# Substitutions in a minibinder against a DapH/DapD/GlmU-related protein

The target is a DapH/DapD/GlmU-related protein from Enterobacterales.

Target sequence: MGLSIYHYVGLVITNRAIIGENFKVRQNTTIGVQSTYNDGGVTIGDNVTVGANVCIIGNYITIGDNVLIGAMSFINKNISSNSVCYTPKSENIRINTKNPPLL

Starting binder: GISLEISGGKMTLTIGGMTVTVSNASKKDSRLRNAFFIAINLSQMAKSEEELERDFRSELENKNYSPEEKKILEEMLEDFKKLKRNQ

Predicted starting complex, target first:
């Protein structure tokens, strides 16, 4: 076992990001470009709030103004202004009767 | 947790109750915003203050910053070094 990780990465924002005014982002969020193509960028408008554990990753991503991105969302396409984006909550929460408790 | 807020000419990073703020970073100062993003990334990856400083200066080496910008960048680096010291 040769890999040791000494640091926690809690927020990553590509230096190719262009971000407007009144922007907020929470922990464990990545705003990045794809590593294969290093000529892209992410443009984010005004009044955008990004929740925790969000991935905004693509080569040419535009997010408009007045956008709310809910926690745990994966964004790989453009988002129009005045949008609310979120990961749908599961509607199939039920008691697990198939697996034994603990292993 | 960790959060970043950008409002007016000010960028504020909050980590575990500690904050780093750059007050002269309007949209017209995109190079300073990019440097702040670089510093955020490096501060989380660097093993030491020395490594943070070395890597930060290396990332900015080929840029033609004004004297005013250089002052802000030095303050930014010192703030991130303090942040690393307290982690």
């Amino acid at each position: 076992m040769g890999l040791s990780i000494y640091h926690y990465v809690g927020l990553v924002i590509t230096n190719r990001a262009i971000i407007g005014e009144n922007f907020k982002v929470r922990q464990n969020t990545t705003i990045g470009v794809q590593s294969t193509y290093n000529d892209g960028g992410v443009t984010i408008g005004d009044n955008v709030t990004v929740g925790a554990n969000v991935c905004i990753i693509g080569n040419y991503i535009t997010i408009g103004d007045n956008v709310l991105i809910g926690a745990m969302s994966f964004i790989n396409k453009n988002i129009s202004s005045n949008s609310v984006c979120y990961t749908p909550k599961s509607e199939n929460i039920r008691i697990n009767t198939k697996n034994p408790p603990l292993l | 947790g960790i959060s970043l807020e950008i409002s007016g000419g000010k960028m504020t990073l909050t980590i575990g109750g500690m904050t780093v703020t750059v007050s002269n970073a309007s949209k017209k100062d995109s190079r300073l915003r990019n440097a702040f993003f670089i510093a955020i990334n490096l501060s989380q990856m660097a093993k030491s203050e020395e490594e943070l400083e070395r890597d930060f200066r290396s990332e900015l080496e080929n840029k033609n910053y004004s004297p005013e910008e250089k002052k802000i960048l030095e303050e930014m680096l010192e703030d991130f070094k303090k942040l690393k010291r307290n982690q």

All structures and effects on binding described here are computed predictions, not measurements.

## The paired strands and the first helix

The first variant combines S3E, N34S and I38T, and its predicted binding is much stronger than the starting design's. On the binder's first strand, Ser3 only rests against target Arg26, whereas Glu3 forms a salt bridge with it. On the first helix, Ser34 adds a hydrogen bond to the backbone of target Asn15, and Thr38 hydrogen-bonds to the same residue, which Ile38 hardly reached. These polar pairings plausibly share the credit. The variant becomes the template, the design on which further substitutions are made.

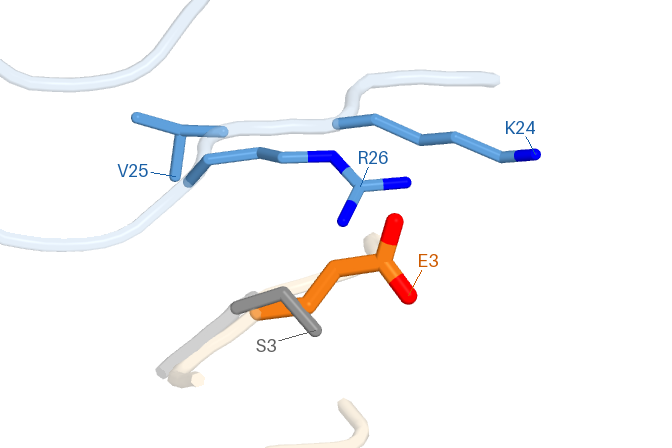
S3E beside target Lys24, Val25 and Arg26, with the old side chain gray, the new one orange and target residues blue. Throughout, dashed lines are the polar contacts of just the one model drawn; a bond that most other predictions lack is treated as absent in the text.

With L4D, E5D and K28P, the design falls far behind the template in the prediction. No reliable binding arrangement emerges, so only the old contacts offer clues. Binder Leu4 pairs backbones with target Val25 and packs against it, Glu5 lies against target Lys24, and loop residue Lys28 meets target Ile18 to Gly20. A charge at the hydrophobic Leu4 site is probably costly, and aspartate is also a poor strand former.

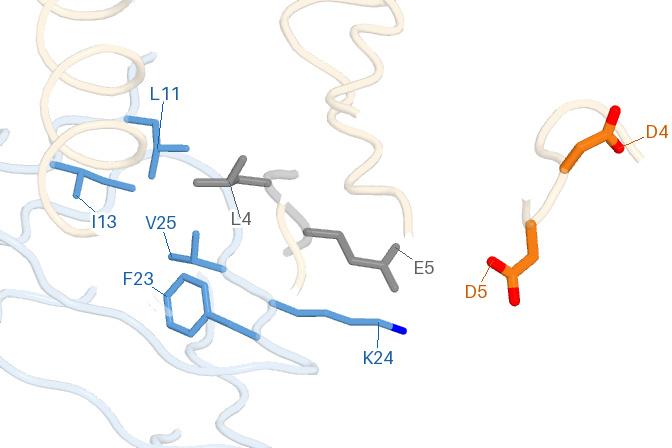
L4D and E5D laid onto the template's pose, near target Leu11, Ile13 and Phe23 to Val25.

L4I, K28D and Q44E together make predicted binding much weaker. Again the binder cannot be placed with confidence. Isoleucine moves the side-chain branch next to the paired backbone, and Asp28 brings an acid to a largely nonpolar contact. In the template, helix residue Gln44 hydrogen-bonds to the backbone of target Leu11, a role that glutamate, lacking the amide's donor group, may fill poorly.

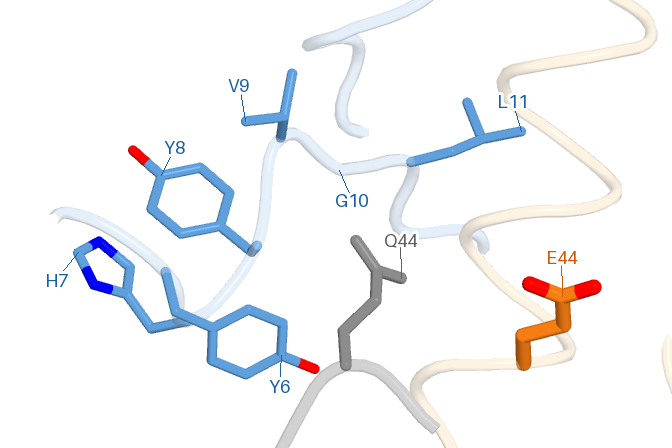
Q44E superimposed on the template's pose, beside target Tyr6 to Leu11.

The variant carrying E3K, S7D, G9L and D29K comes out far behind in the prediction. Binder Lys3 replaces the salt bridge to target Arg26 with a like charge, while Asp7 gives up serine's hydrogen bond to target Asn22 and sits near the acidic target Glu21. Repulsion at both ends of the strand is a likely cause. The binder's new loop residues, Leu9 and Lys29, make no stable contact.

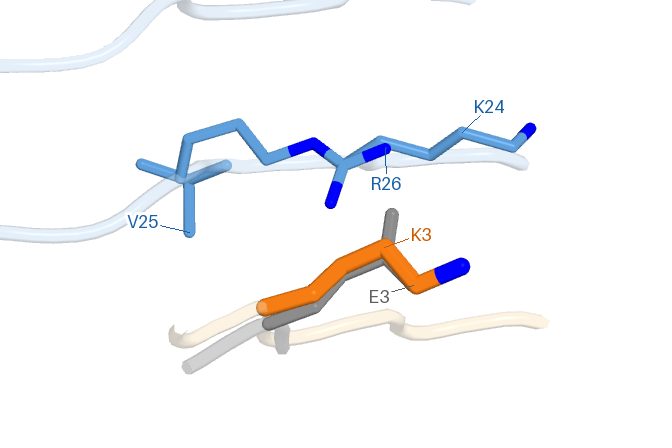
E3K with target Lys24, Val25 and Arg26.

## The interface rim and the helix face

Predicted binding is weaker with V20I, A25F, D29Y and I40A. Binder positions 20 and 25 have no lasting target contact before or after. Binder Asp29 and Ile40 graze target Ile18 and Leu11, respectively, and their replacements lose even that. Elsewhere, binder Glu3 gains a salt bridge to target Lys24, while Lys28 leaves target Gly20. These mixed changes do not clearly explain the decline.

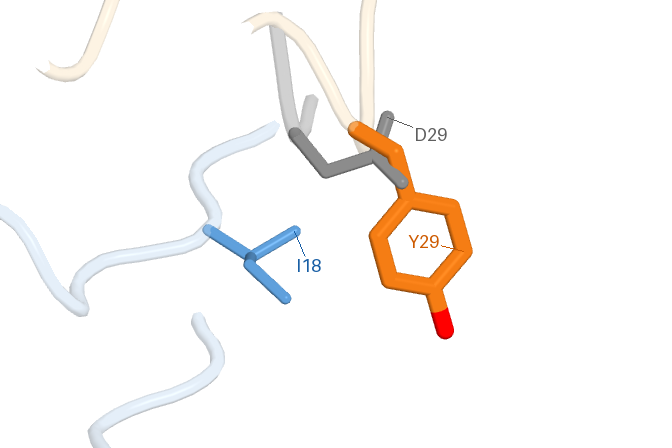
D29Y near target Ile18.

Combining E3R, L4I and F37V gives much weaker predicted binding, with no dependable model of the complex. Binder Arg3 cannot keep the salt bridge to target Arg26. In the template, helix residue Phe37 spreads across target Ile13, Thr14, Asn15, Ala17 and Ile19, a surface that valine is probably too small to cover. The effect of L4I cannot be separated from these losses.

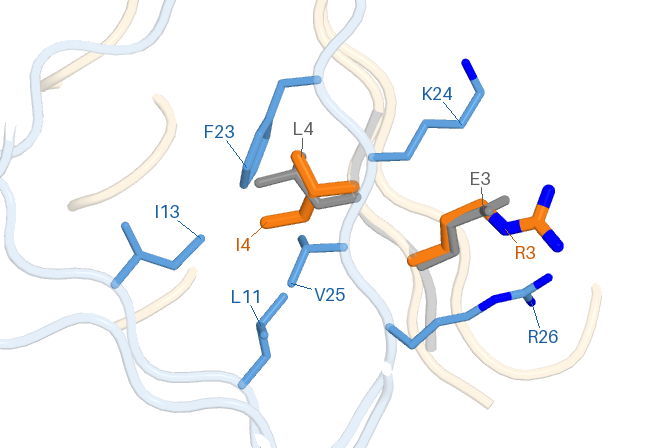
L4I and E3R with target Leu11, Ile13 and Phe23 to Arg26.

G1A, E5F and Q44L leave the variant behind the template in the prediction. Binder Ala1 remains peripheral, and Phe5 reaches target Asn22 as well as Lys24. Binder Leu44 packs against target Gly10 and Leu11 but loses glutamine's hydrogen bond to the backbone there. The salt bridge from binder Arg33 to target Glu21 also disappears, so the extra packing seems not to repay the lost polar contacts.

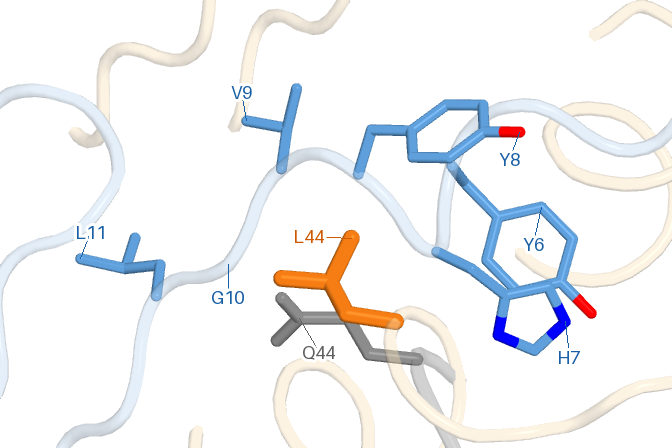
Q44L alongside target Tyr6 to Leu11.

With G1P, V22Q, I40M and S43A, the design comes out ahead in the prediction. Where binder Ile40 only brushed target Leu11, the longer, flexible Met40 packs against both Leu11 and Ile13. Binder Pro1 stays marginal, and Gln22 and Ala43 make no stable target contact. Among other shifts, binder Gly9 gains a backbone hydrogen bond to target Glu21, and Ser7 loses its bond to target Asn22. Better coverage of the hydrophobic patch is the most direct explanation, although I40M is not tested alone. All four substitutions enter the template.

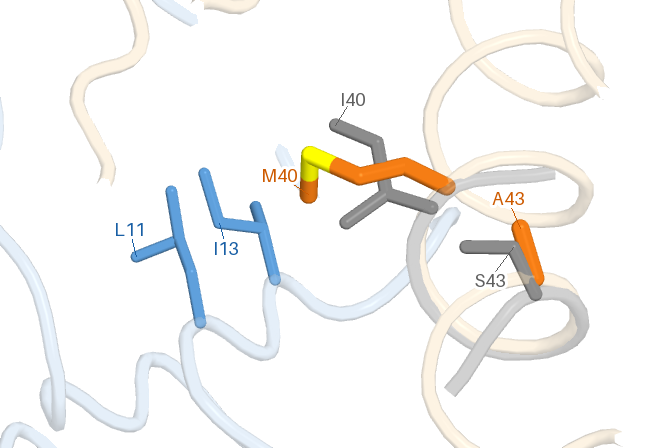
I40M and S43A with target Leu11 and Ile13.

## Contacts along the target's loops

Predicted binding becomes much weaker when the new template receives I6T, T38H, Q44Y and M45Y. Binder Thr6 keeps the strand pairing and adds hydrogen bonds to the target backbone, but loses isoleucine's packing against target Ile19. Binder His38 drops the hydrogen bond to target Asn15. The two tyrosines lie against the target's Tyr8 to Val12 stretch, without the bonds that Gln44 made to the backbone of Tyr8, Gly10 and Leu11. Aromatic bulk appears to be a poor replacement for that network.

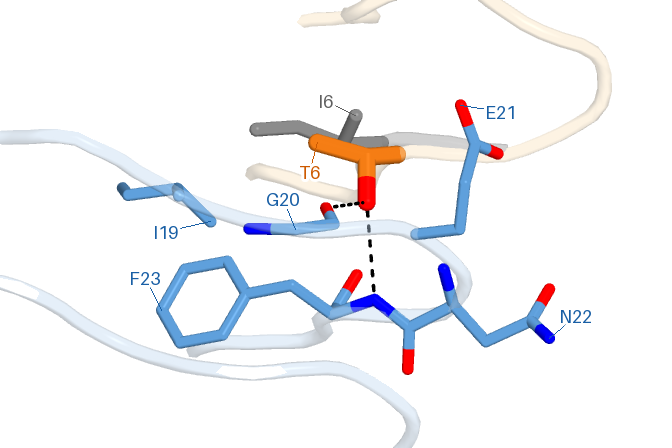
I6T beside target Ile19 to Phe23.

The combination P1G, S7K, S34N and E75S ends up far behind in the prediction. Binder positions 1 and 7 remain on the fringe, and position 75, in the third helix, stays out of contact. Like serine, binder Asn34 touches target Asn15 and hydrogen-bonds to its backbone. Binder Lys28 loses its packing against target Ile18, but the contacts do not account for so large a drop.

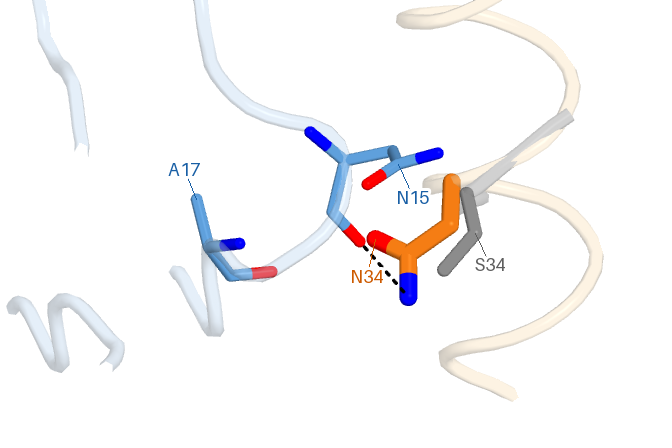
S34N near target Asn15 and Ala17.

F37I, Q44Y and M45S weaken predicted binding. Binder Ile37 retains phenylalanine's contacts with target Ile13 and Asn15. Binder Tyr44 again exchanges hydrogen bonds for packing, and the small Ser45 loses methionine's contact with target Val9. Binder Gly8 and Gly9 also release target Glu21. Gains elsewhere, including a salt bridge from binder Lys27 to target Asp46, apparently do not compensate.

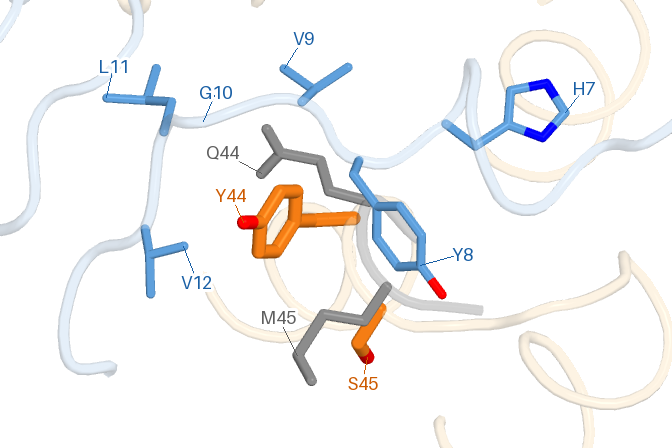
Q44Y and M45S with target His7 to Val12.

For L4I, L13Y, S34R and Q44D, predicted binding is much weaker, and the binder's placement is uncertain. Binder Leu13, on the second strand, scarcely meets target Leu11 in the template, while Ser34 sits against target Asn15. Tyrosine and arginine could crowd these sites. Binder Asp44 is charged and shorter than glutamine, so it is unlikely to reproduce the bonds to the target backbone.

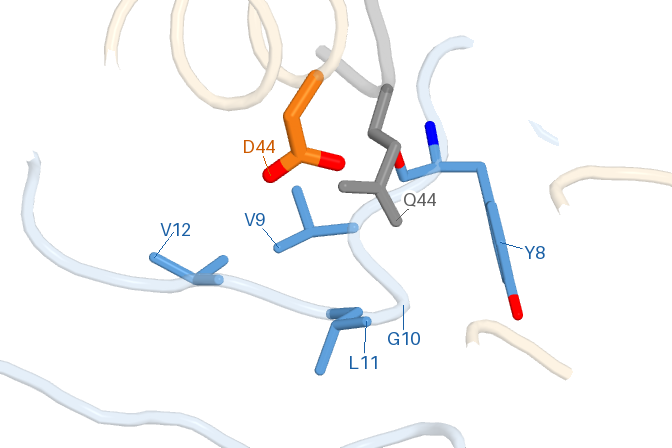
Q44D laid onto the template's pose, next to target Tyr8 to Val12.

## Side chains of the first strand

A variant with I2L, L4Y and I6Q comes out far behind in the prediction. Backbone pairing survives at all three positions. Binder Leu2 keeps target Leu11 and Gln27 but loses isoleucine's contacts with target Tyr8 and Gly10. Binder Tyr4 extends to target Ile13 and Phe23, and Gln6 trades packing against Phe23 for hydrogen bonds to the backbone of target Ile19 and Gly20. Burying polar groups on this hydrophobic surface may cost more than the new contacts return.

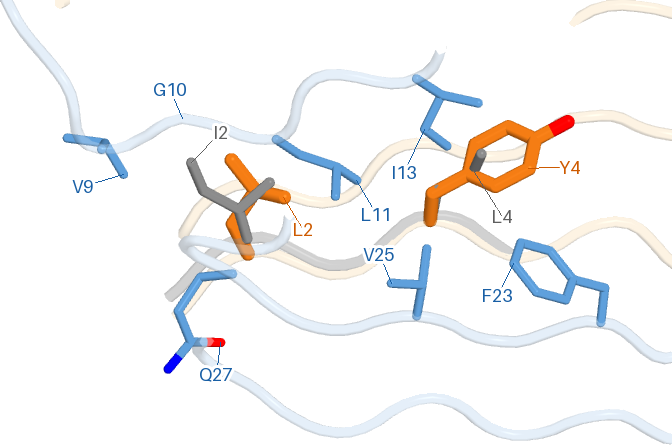
I2L and L4Y among target Val9 to Leu11, Ile13, Phe23, Val25 and Gln27.

Introducing I2R, E3L and F37I makes predicted binding much weaker. Binder Arg2 still pairs with target Gln27 but no longer packs against target Tyr8 or Leu11. Binder Leu3 lies against target Lys24 and Arg26, as glutamate did, yet cannot form the salt bridge. Since binder Ile37 keeps the template's contacts, the strand substitutions are the likelier cause: they put a charge at a nonpolar site and remove one from a charged site.

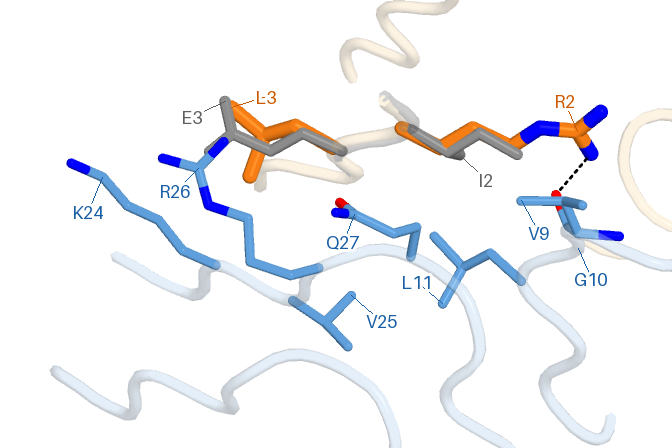
I2R and E3L with target Val9 to Leu11 and Lys24 to Gln27.

The prediction places E3D, L4I, E5R and K47Q far behind the template. Binder Asp3 preserves the salt bridge to target Arg26, though it loses contact with target Lys24. Binder Ile4 keeps its pairing with target Val25 and also touches target Leu11, so isoleucine here does not always prevent a modelled complex. Binder position 47 stays peripheral. The clearest liability is Arg5, whose positive charge close to target Lys24 probably causes repulsion.

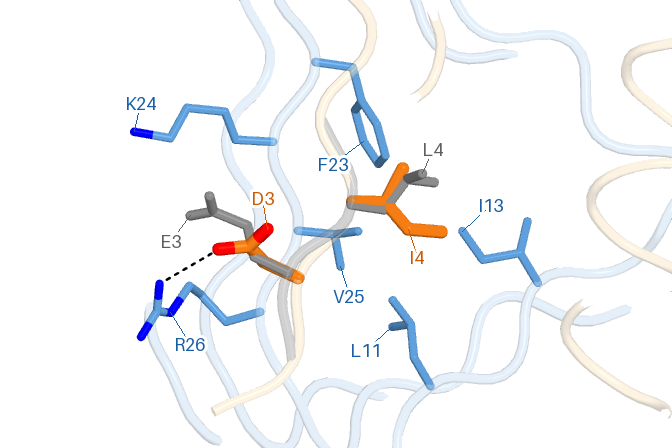
L4I and E3D near target Leu11, Ile13 and Phe23 to Arg26.

With P1Y, I2N and Q44L, predicted binding is much weaker. Binder Tyr1 gains a contact with target Arg26. Binder Asn2 holds the backbone pairing with target Gln27, but packs only against target Val9, in place of isoleucine's broad contact. Binder Leu44 still touches target Leu11 while forfeiting glutamine's hydrogen bonds. Strand and helix thus both seem to loosen their hold on the target's Tyr8 to Leu11 segment.

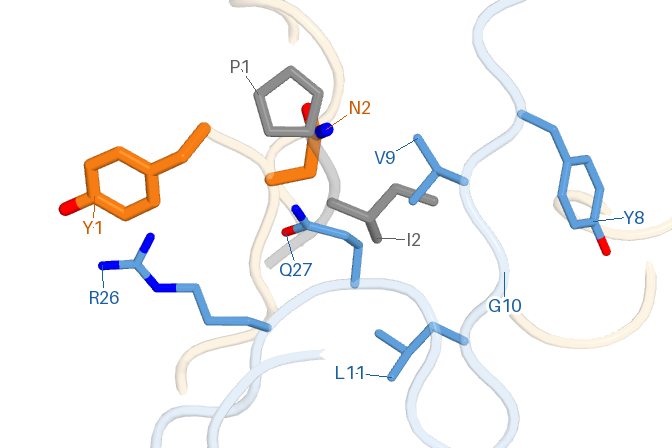
I2N and P1Y with target Tyr8 to Leu11, Arg26 and Gln27.

## The interface as a whole

The best design overall carries S3E, N34S and I38T together with G1P, V22Q, I40M and S43A. Its interface is modelled with confidence, and its predicted binding is much stronger than that of the starting design.

Final binder: PIELEISGGKMTLTIGGMTVTQSNASKKDSRLRSAFFTAMNLAQMAKSEEELERDFRSELENKNYSPEEKKILEEMLEDFKKLKRNQ

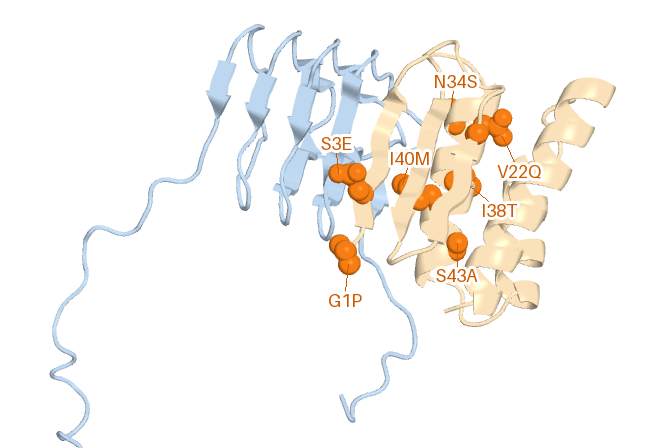
The final complex, with the target pale blue, the binder pale orange and side chains that differ from the start as orange spheres.

The predictions favor a binder strand that pairs with the target backbone between Asn22 and Gln27, using aliphatic Ile2, Leu4 and Ile6 to cover target Leu11, Ile19, Phe23 and Val25. On the strand's other face, they favor glutamate at position 3, opposite target Arg26. In the following loop, binder Gly8 and Gly9 offer their backbones to target Glu21.

On the binder's helix, the preferred pattern has large hydrophobic side chains, Phe37 and Met40, over target Ile13, and Met45 against target Val9. Small polar Ser34 and Thr38 engage target Asn15, while Arg33, Asn41 and Gln44 hydrogen-bond to the target backbone.

The predictions disfavor positive charge near target Lys24 and Arg26, negative charge beside target Glu21, and polar side chains at binder positions 2, 4 and 6. Every variant that replaces binder Leu4 or Gln44 falls behind, even with a close chemical relative. Because substitutions are always made in groups, these preferences are inferences, best supported where the same pattern recurs.